The surface that this antibody Fv covered on the LppP/LprE lipoprotein from Kocuria was largely helical, with acidic side chains at one end, nonpolar ones farther along, and a loop and a strand at its edge. Nothing here was measured in a binding experiment: both the structures and the effects of mutation came from a predictive model.

Target sequence: MNRTQLRDSVIAGAAASALLLGTGTAAHAADVAPPQNQPSQSCSDLTGEEAVSVWGALVLSADDSTELLDHADTSGYDRCADLSWIVVPHGGTASSANSVMLFHHGIYKGTATAEPQAFVPQIERIDDGSISITYRYLEGDEPNAAPQGRAESTFTWNDASDSVDHEGEFPPTA

Starting Fv: VH: EVQLLESGGDLIQPGGSLRLSCAASGVTISKYFMSWVRQAPGKGLEWVSIIYKSGDTNYADSVKGRFTISRDNSKNTLYLQMHSLRAEDTAVYYCARLSIGLSMDVWGKGTTVTVSS VL: DIVMTQSPSFLSASVGDRVTITCRASQGIESPLAWYQQKPGKAPKLLIQAFLTPYSGVPSRFSGSGSGTEFTLTISSLQPEDFATYYCQQSFRRPPTFGQGTKVEIK

In silico complex, binder last:
Amino acid sequence: MNRTQLRDSVIAGAAASALLLGTGTAAHAADVAPPQNQPSQSCSDLTGEEAVSVWGALVLSADDSTELLDHADTSGYDRCADLSWIVVPHGGTASSANSVMLFHHGIYKGTATAEPQAFVPQIERIDDGSISITYRYLEGDEPNAAPQGRAESTFTWNDASDSVDHEGEFPPTA
Amino acid sequence: EVQLLESGGDLIQPGGSLRLSCAASGVTISKYFMSWVRQAPGKGLEWVSIIYKSGDTNYADSVKGRFTISRDNSKNTLYLQMHSLRAEDTAVYYCARLSIGLSMDVWGKGTTVTVSS
Amino acid sequence: DIVMTQSPSFLSASVGDRVTITCRASQGIESPLAWYQQKPGKAPKLLIQAFLTPYSGVPSRFSGSGSGTEFTLTISSLQPEDFATYYCQQSFRRPPTFGQGTKVEIK
Repeated sequence: MNRTQLRDSVIAGAAASALLLGTGTAAHAADVAPPQNQPSQSCSDLTGEEAVSVWGALVLSADDSTELLDHADTSGYDRCADLSWIVVPHGGTASSANSVMLFHHGIYKGTATAEPQAFVPQIERIDDGSISITYRYLEGDEPNAAPQGRAESTFTWNDASDSVDHEGEFPPTA
Repeated sequence: EVQLLESGGDLIQPGGSLRLSCAASGVTISKYFMSWVRQAPGKGLEWVSIIYKSGDTNYADSVKGRFTISRDNSKNTLYLQMHSLRAEDTAVYYCARLSIGLSMDVWGKGTTVTVSS
Repeated sequence: DIVMTQSPSFLSASVGDRVTITCRASQGIESPLAWYQQKPGKAPKLLIQAFLTPYSGVPSRFSGSGSGTEFTLTISSLQPEDFATYYCQQSFRRPPTFGQGTKVEIK
């Protein structure tokens, strides 16, 4: 019983599912039904640093050092936006894998992909609830610093499903 | 072995000031969120303040404006500067290191502050 | 503030008993909940760090469960050294808050 079990609850891309272990997918109906809307609570109180501390270990493998979280990029975090993100690196090189954590009103909802993807992705906000992610990947023997492959994805917060919808492509698996 | 050792607790009159210190060994405190937590006699635990890795700080409403958390990285020491002390500030004060889940995985042994006329 | 209410506030049990302590939040918790043990005159010790995982060096008889508004600490086979007060803690909303404590006495 460890963090790896919790980290794997989010189905990458195709499912866009919330981090179900953390949001009560294992919970009975009361956990799904409950909270009456709290009108004064449309935003999380957590900073990006705190959000990494609370949820960041979920995206690491059992072999990863938690010190990797010190290098998380919280610039995309917005405790009030319908959709925001944090990028967690799994290494220190240009080709190192990264996980993209997704948040709704500052609450962690899962990762953009089931597995970390090579290279730092390019992420752009479309609107309050939508982002575009451009993944890069190696197509051949090109240098690691100059990947030529591109895969574009759009992620959109869906109030009806309480989850993130995905459209577009992921990098091919190696 | 990671150890936190608080000092500076004392008996003081209302309106007085104290500075608590928390000397750390076996850990570099600037790499962690650090907090002060207090426990009034016979009562439960109450969070007081946090200093983030970035150096940003936050406080419980009950102490905001009167208490200041800080650290000296060259001395690996956390501080709580307390002003305008009140009877309700009487407690054992602990420093704590935060870890995964914002849990407090290392605690000092505490230092006692008594505010009484 | 999120109020954490523990039950029972006090319990007495025999060595070998299975003990359950419940922590109930005044609103839903979507982040890890921690559990602490505190013996008289001592600082608290972390038992359950995040979700359900015991902290390093904590005996396997301690386990956590729950989600949403209800969380449980279980001691599967109570030992004499488990005489203590137990606290839950949420860090989902500021300020972080603790339960009022559950005092466990060994018969």

Antibody residues carry the prefix HC (heavy chain) or LC (light chain), and unprefixed residues belong to the target. Numbering runs sequentially along each chain.

In the starting complex, HC Phe33, Tyr52 and Ser54 gathered around the target's Glu49 and Glu50, while HC Lys53 paired with Asp70. CDR-H3 lay along the helix near Ser53, and the light chain reached from Asp45 to Leu58 and Ile107. Each mutant was built on, and compared with, the best design so far, called the incumbent.

The first mutant, HC I100Q/L102H with LC T53I/R94N, gave a large predicted loss. No reliable pose emerged, so only the former contacts could be read. HC Ile100 had rested against Ala57 and Thr66, HC Leu102 against Glu50, Ser53 and Val54, and LC Arg94 had bound Asp45 and formed a salt bridge with Glu50. LC Thr53 had no steady partner. Making two greasy side chains polar while removing a charge pair was plausibly costly, although the effects could not be separated.

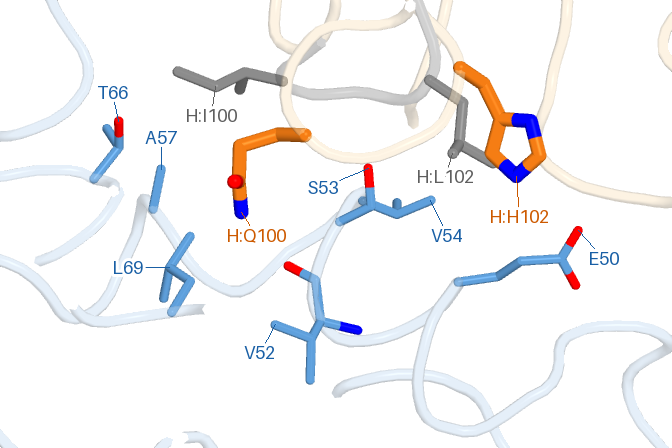
HC I100Q/L102H laid onto the earlier pose near Glu50, Ser53, Val54 and Ala57, with old side chains gray, new ones orange and target residues blue. Only one of the repeated predictions is pictured each time, with dashes for its possible hydrogen bonds; the text goes by what most predictions agree on, which may be fewer bonds.

HC F33Y with LC A50K/F92L/R94Q was expected to hurt badly, and its placement was likewise uncertain. HC Phe33 had lain against Glu49 and Glu50, and LC Phe92 against Ile107, whereas LC Ala50 had made no lasting contact. Glutamine at LC 94 could donate hydrogen bonds but could not replace the positive charge facing Glu50, one possible cause among several.

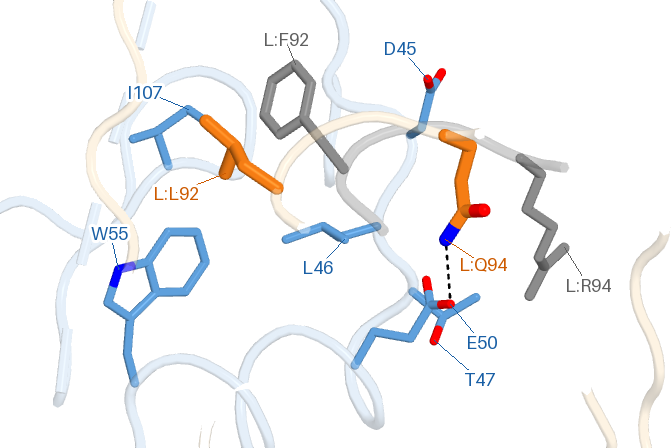
LC R94Q/F92L beside Asp45, Glu50, Trp55 and Ile107.

With HC F33I/S54N/I100Y and LC R94H, the modelled interface deteriorated. This mutant also lacked a dependable pose. It replaced the small HC Ser54, which had hydrogen-bonded to Glu49 through backbone and side chain, removed the ring at HC 33 and enlarged HC 100. Histidine at LC 94, shorter than arginine and mostly neutral, was probably a poor partner for Glu50.

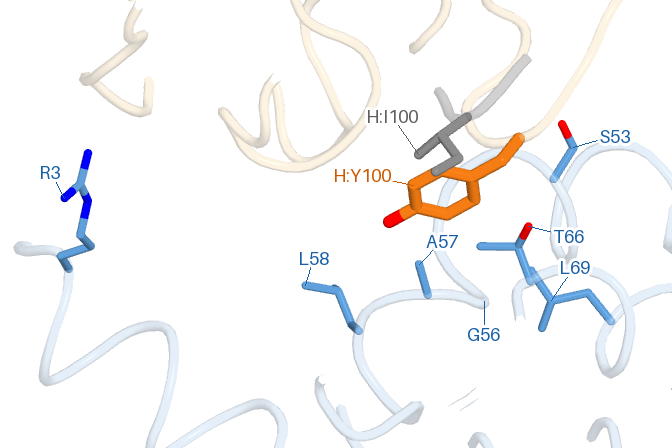
HC I100Y among Ser53, Ala57, Thr66 and Leu69.

LC P32V/F92V/R93N produced a predicted gain and became the incumbent. LC Val32 kept proline's contact with Val54. LC Val92 only grazed Trp55, Ile107 and their neighbours, and LC Asn93 brushed Asp45 where arginine had hydrogen-bonded to the Cys43 backbone. The Fv shifted, costing LC Glu30 its bonds to Trp55 and Lys109 and bringing HC Asp56 near the like-charged Glu49. These contacts did not explain the gain, though smaller side chains in CDR-L3 may have allowed a better overall seating.

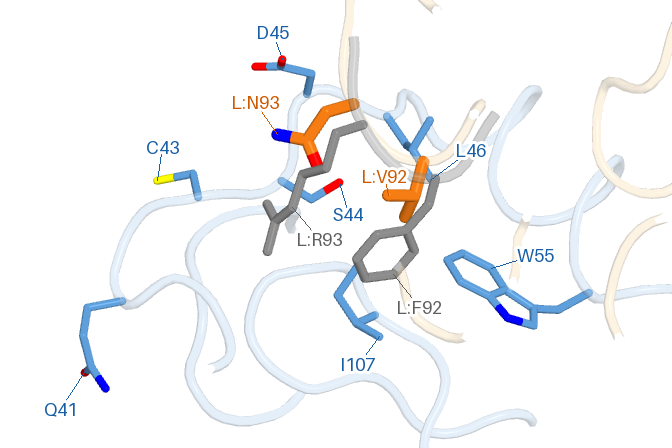
LC F92V/R93N near Cys43, Asp45, Trp55 and Ile107.

Next came LC V32L, a large predicted loss. Valine had nestled against Val54, but with leucine the complex could not be placed with confidence. Since both proline and valine had been accommodated, the likely problem was leucine's longer reach in a tight space.

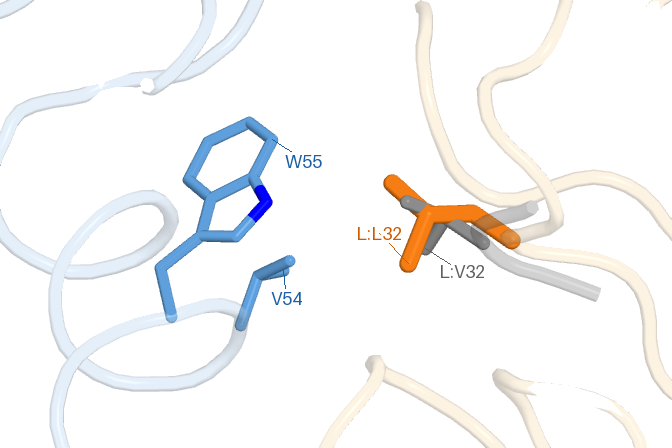
LC V32L next to Val54 and Trp55.

LC A50Q was expected to hurt. Unlike the alanine, which had no steady partner, glutamine touched Val54 and hydrogen-bonded to its backbone. The pose moved, however, suggesting that making room for the larger side chain cost more than the new bond repaid.

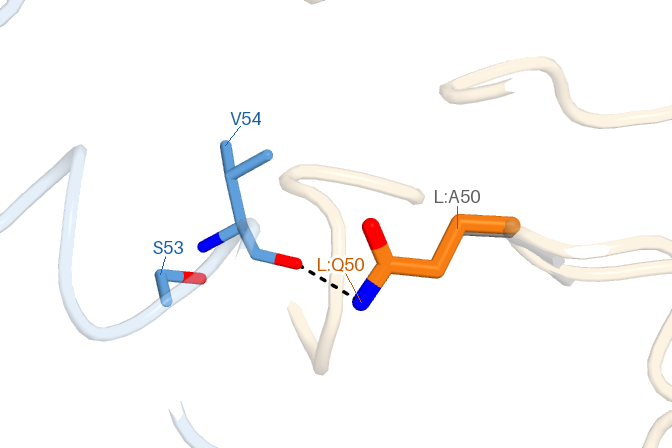
LC A50Q near Ser53 and Val54, with the old binder laid onto the new pose.

The modelled interface deteriorated sharply with LC R94P, for which no trustworthy pose was found. The arginine had lain against Asp45, hydrogen-bonded to it and formed the salt bridge to Glu50. Proline offers neither a charge nor a backbone NH, and it constrains the loop. This single mutation showed that the position mattered, and the accompanying losses with asparagine, glutamine and histidine were consistent with a need for a long, cationic side chain.

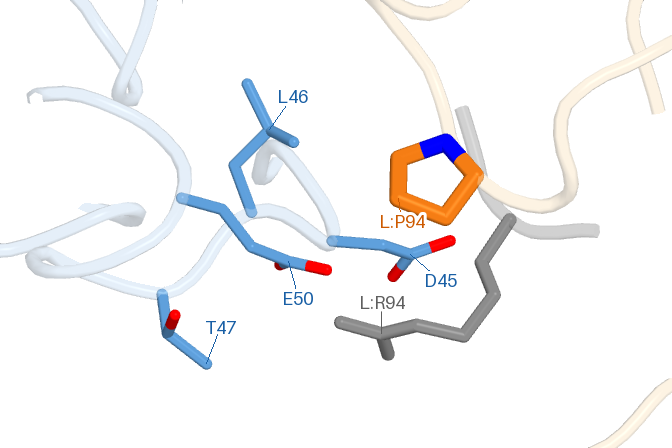
LC R94P facing Asp45, Thr47 and Glu50.

HC F33L brought a predicted loss. The phenyl ring had spanned Glu49, Glu50 and Ser53, whereas leucine reached only Glu49. Neighbours picked up contacts as the pose adjusted, but HC Ser54 lost its side-chain hydrogen bond to Glu49. A broad, flat ring apparently covered this stretch of helix better than a branched chain.

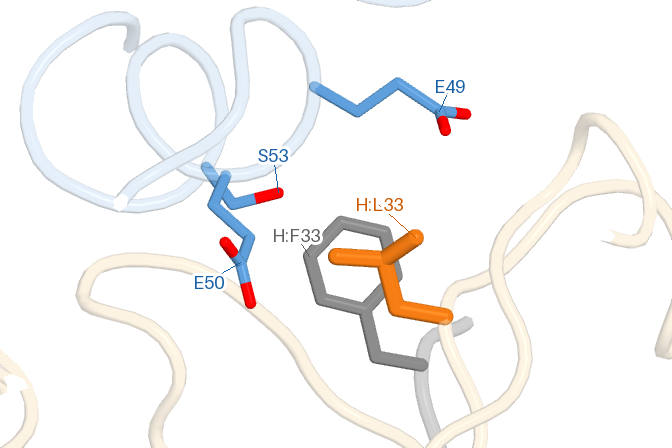
HC F33L against Glu49, Glu50 and Ser53.

For HC K31H with LC F51W/P54F, the predicted loss was severe and the pose unresolved. HC Lys31 had only skimmed Glu67, and LC Pro54 had no regular contact, but LC Phe51 had fitted against Val54, Trp55 and Leu58. Tryptophan may have overfilled that hydrophobic patch, or replacing the proline may have reshaped CDR-L2.

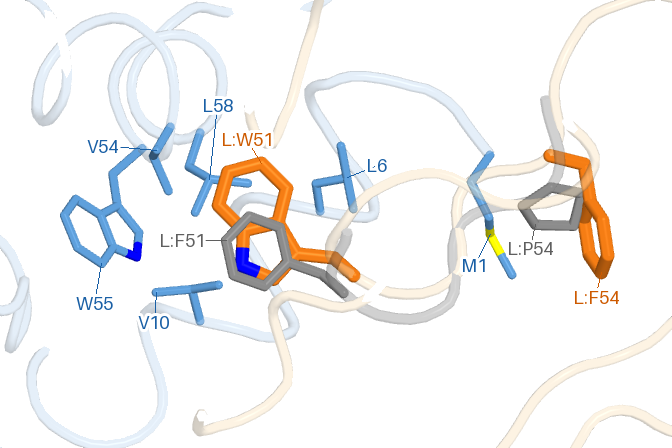
LC F51W/P54F laid onto the earlier pose near Val54, Trp55 and Leu58.

HC Y52L was expected to help and was adopted as the incumbent. Tyrosine had touched Glu50 and hydrogen-bonded to it. Leucine gave up that bond but lay against both Glu49 and Glu50, and in the shifted pose the backbone of HC Lys53 gained a hydrogen bond to Glu49. Glutamate has a nonpolar stem beneath its charge, and covering those stems while letting the backbone approach seemed worth more than the hydroxyl.

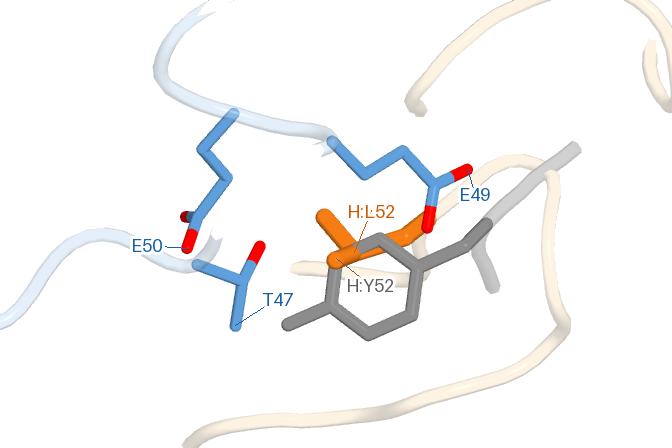
HC Y52L beside Thr47, Glu49 and Glu50.

HC I100L/M104F with LC L33V left the prediction essentially unchanged, and the incumbent stayed. HC 100 exchanged contacts with Leu6 and Ala57 for one with Thr66, while the other two positions remained without steady target partners. The pose shifted and hydrogen bonds around Asp45 rearranged, apparently to no net advantage.

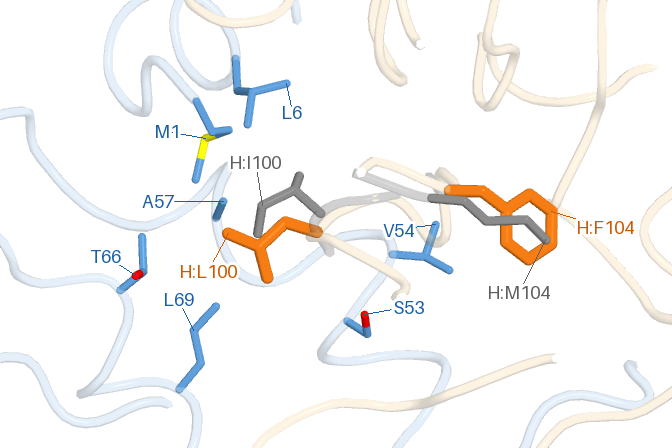
HC I100L/M104F with Leu6, Ala57, Thr66 and Leu69.

HC L52I/G101W/L102R with LC T53I led to a large predicted loss. The isoleucines preserved their predecessors' contacts, with Glu49 and Glu50 at HC 52 and with Leu6 at LC 53. HC Trp101 reached Arg3, Leu6, Ala57 and Leu58, but the backbone hydrogen bond that glycine had made to Ser53 disappeared. HC Arg102 bonded to Ser53 while placing a charged residue against nonpolar Val54. The added bulk may have pried CDR-H3 from its close fit, though no mutation was isolated.

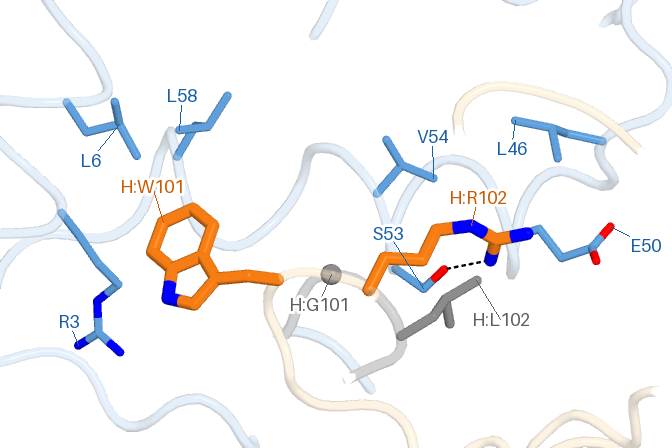
HC G101W/L102R near Leu6, Ser53, Val54 and Leu58.

The modelled interface improved with HC N58H/I100L/M104F and LC Y55H, which became the incumbent. HC Leu100 settled against Ser53, Thr66 and Leu69, leaving isoleucine's partners Leu6 and Ala57. HC His58 came lightly against Thr47 and Glu50, while HC Phe104 and LC His55 made no steady contact. LC Asn93 gained a hydrogen bond to the Asp45 backbone, although LC Arg94 lost its own backbone bond to that residue. Because HC I100L/M104F had already appeared in a neutral mutant, the gain presumably depended on the histidines, on keeping LC Leu33, or on the combination.

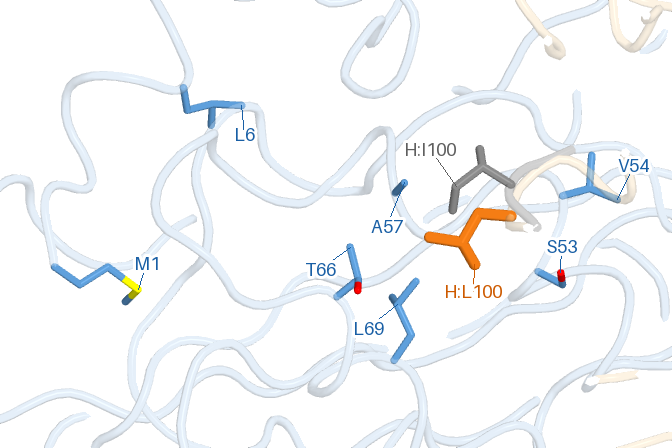
HC I100L among Ser53, Ala57, Thr66 and Leu69.

HC D56E made no appreciable difference to the prediction and was not kept. Glutamate, like aspartate, sat near Glu49, so lengthening the side chain left any repulsion in place.

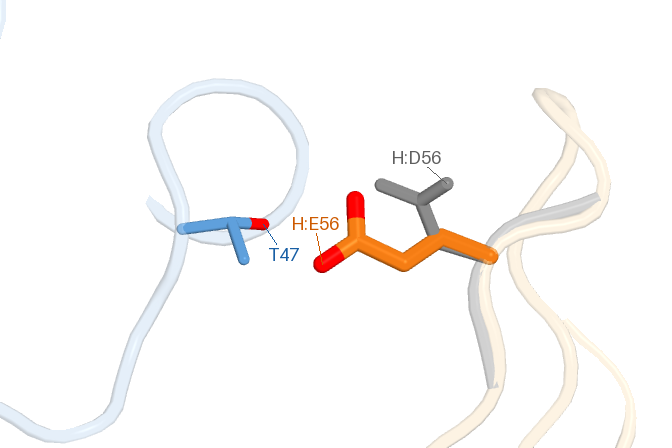
HC D56E near Thr47, with the old binder laid onto the new pose.

Combining HC D56E with LC T53K/P96L was also neutral in the model, and the incumbent stood. The like charges remained close, and neither light-chain position engaged the target before or after. LC Arg94 lay closer against Glu50, while contacts elsewhere with Asp45, Ser53 and Ile107 lapsed.

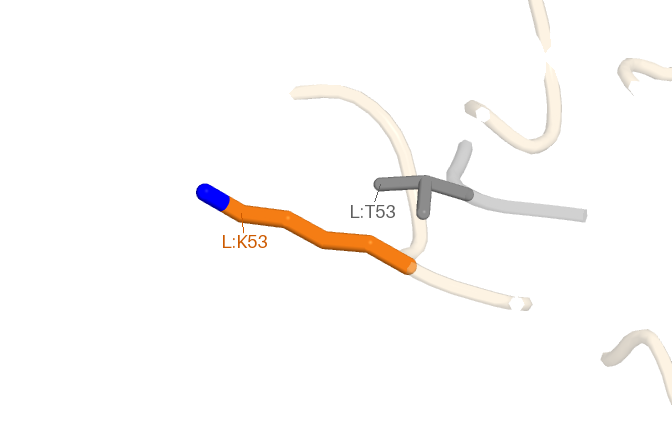
LC T53K, with no target residue close enough to be drawn.

The best design overall therefore carried HC Y52L/N58H/I100L/M104F and LC P32V/Y55H/F92V/R93N. It had a confidently modelled interface and represented a large predicted gain over the start.

Its sequence was: VH: EVQLLESGGDLIQPGGSLRLSCAASGVTISKYFMSWVRQAPGKGLEWVSIILKSGDTHYADSVKGRFTISRDNSKNTLYLQMHSLRAEDTAVYYCARLSLGLSFDVWGKGTTVTVSS VL: DIVMTQSPSFLSASVGDRVTITCRASQGIESVLAWYQQKPGKAPKLLIQAFLTPHSGVPSRFSGSGSGTEFTLTISSLQPEDFATYYCQQSVNRPPTFGQGTKVEIK

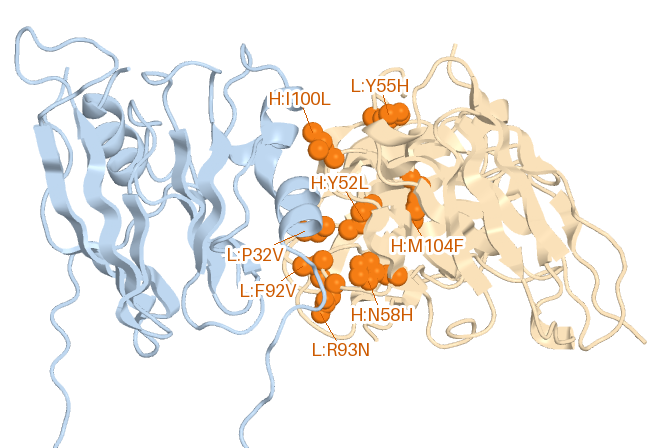
The whole final complex, with the target pale blue, the binder pale orange and side chains that differ from the start shown as orange spheres.

At the acidic end of this site, the predictions favored an aromatic ring at HC 33 and leucine at HC 52 over the glutamate stems, with arginine at LC 94 linking Asp45 and Glu50. HC Lys53 and Ser54 supplied further polar contacts to Asp70 and Glu49. Along the helix, the preferred design kept glycine at HC 101 against Ser53, flanked by aliphatic side chains at HC 100 and 102. The patch formed by Val54, Trp55 and Leu58 was met by compact valines at LC 32 and 92 and phenylalanine at LC 51.

The clearest things to avoid were extra bulk at LC 32 or 50, loss of the ring at HC 33, and replacement of LC Arg94. Polar or oversized residues in CDR-H3 were also suspect, though tested only in combination. Throughout, the predictions appeared to reward a close fit to the helix more than an added hydrogen bond.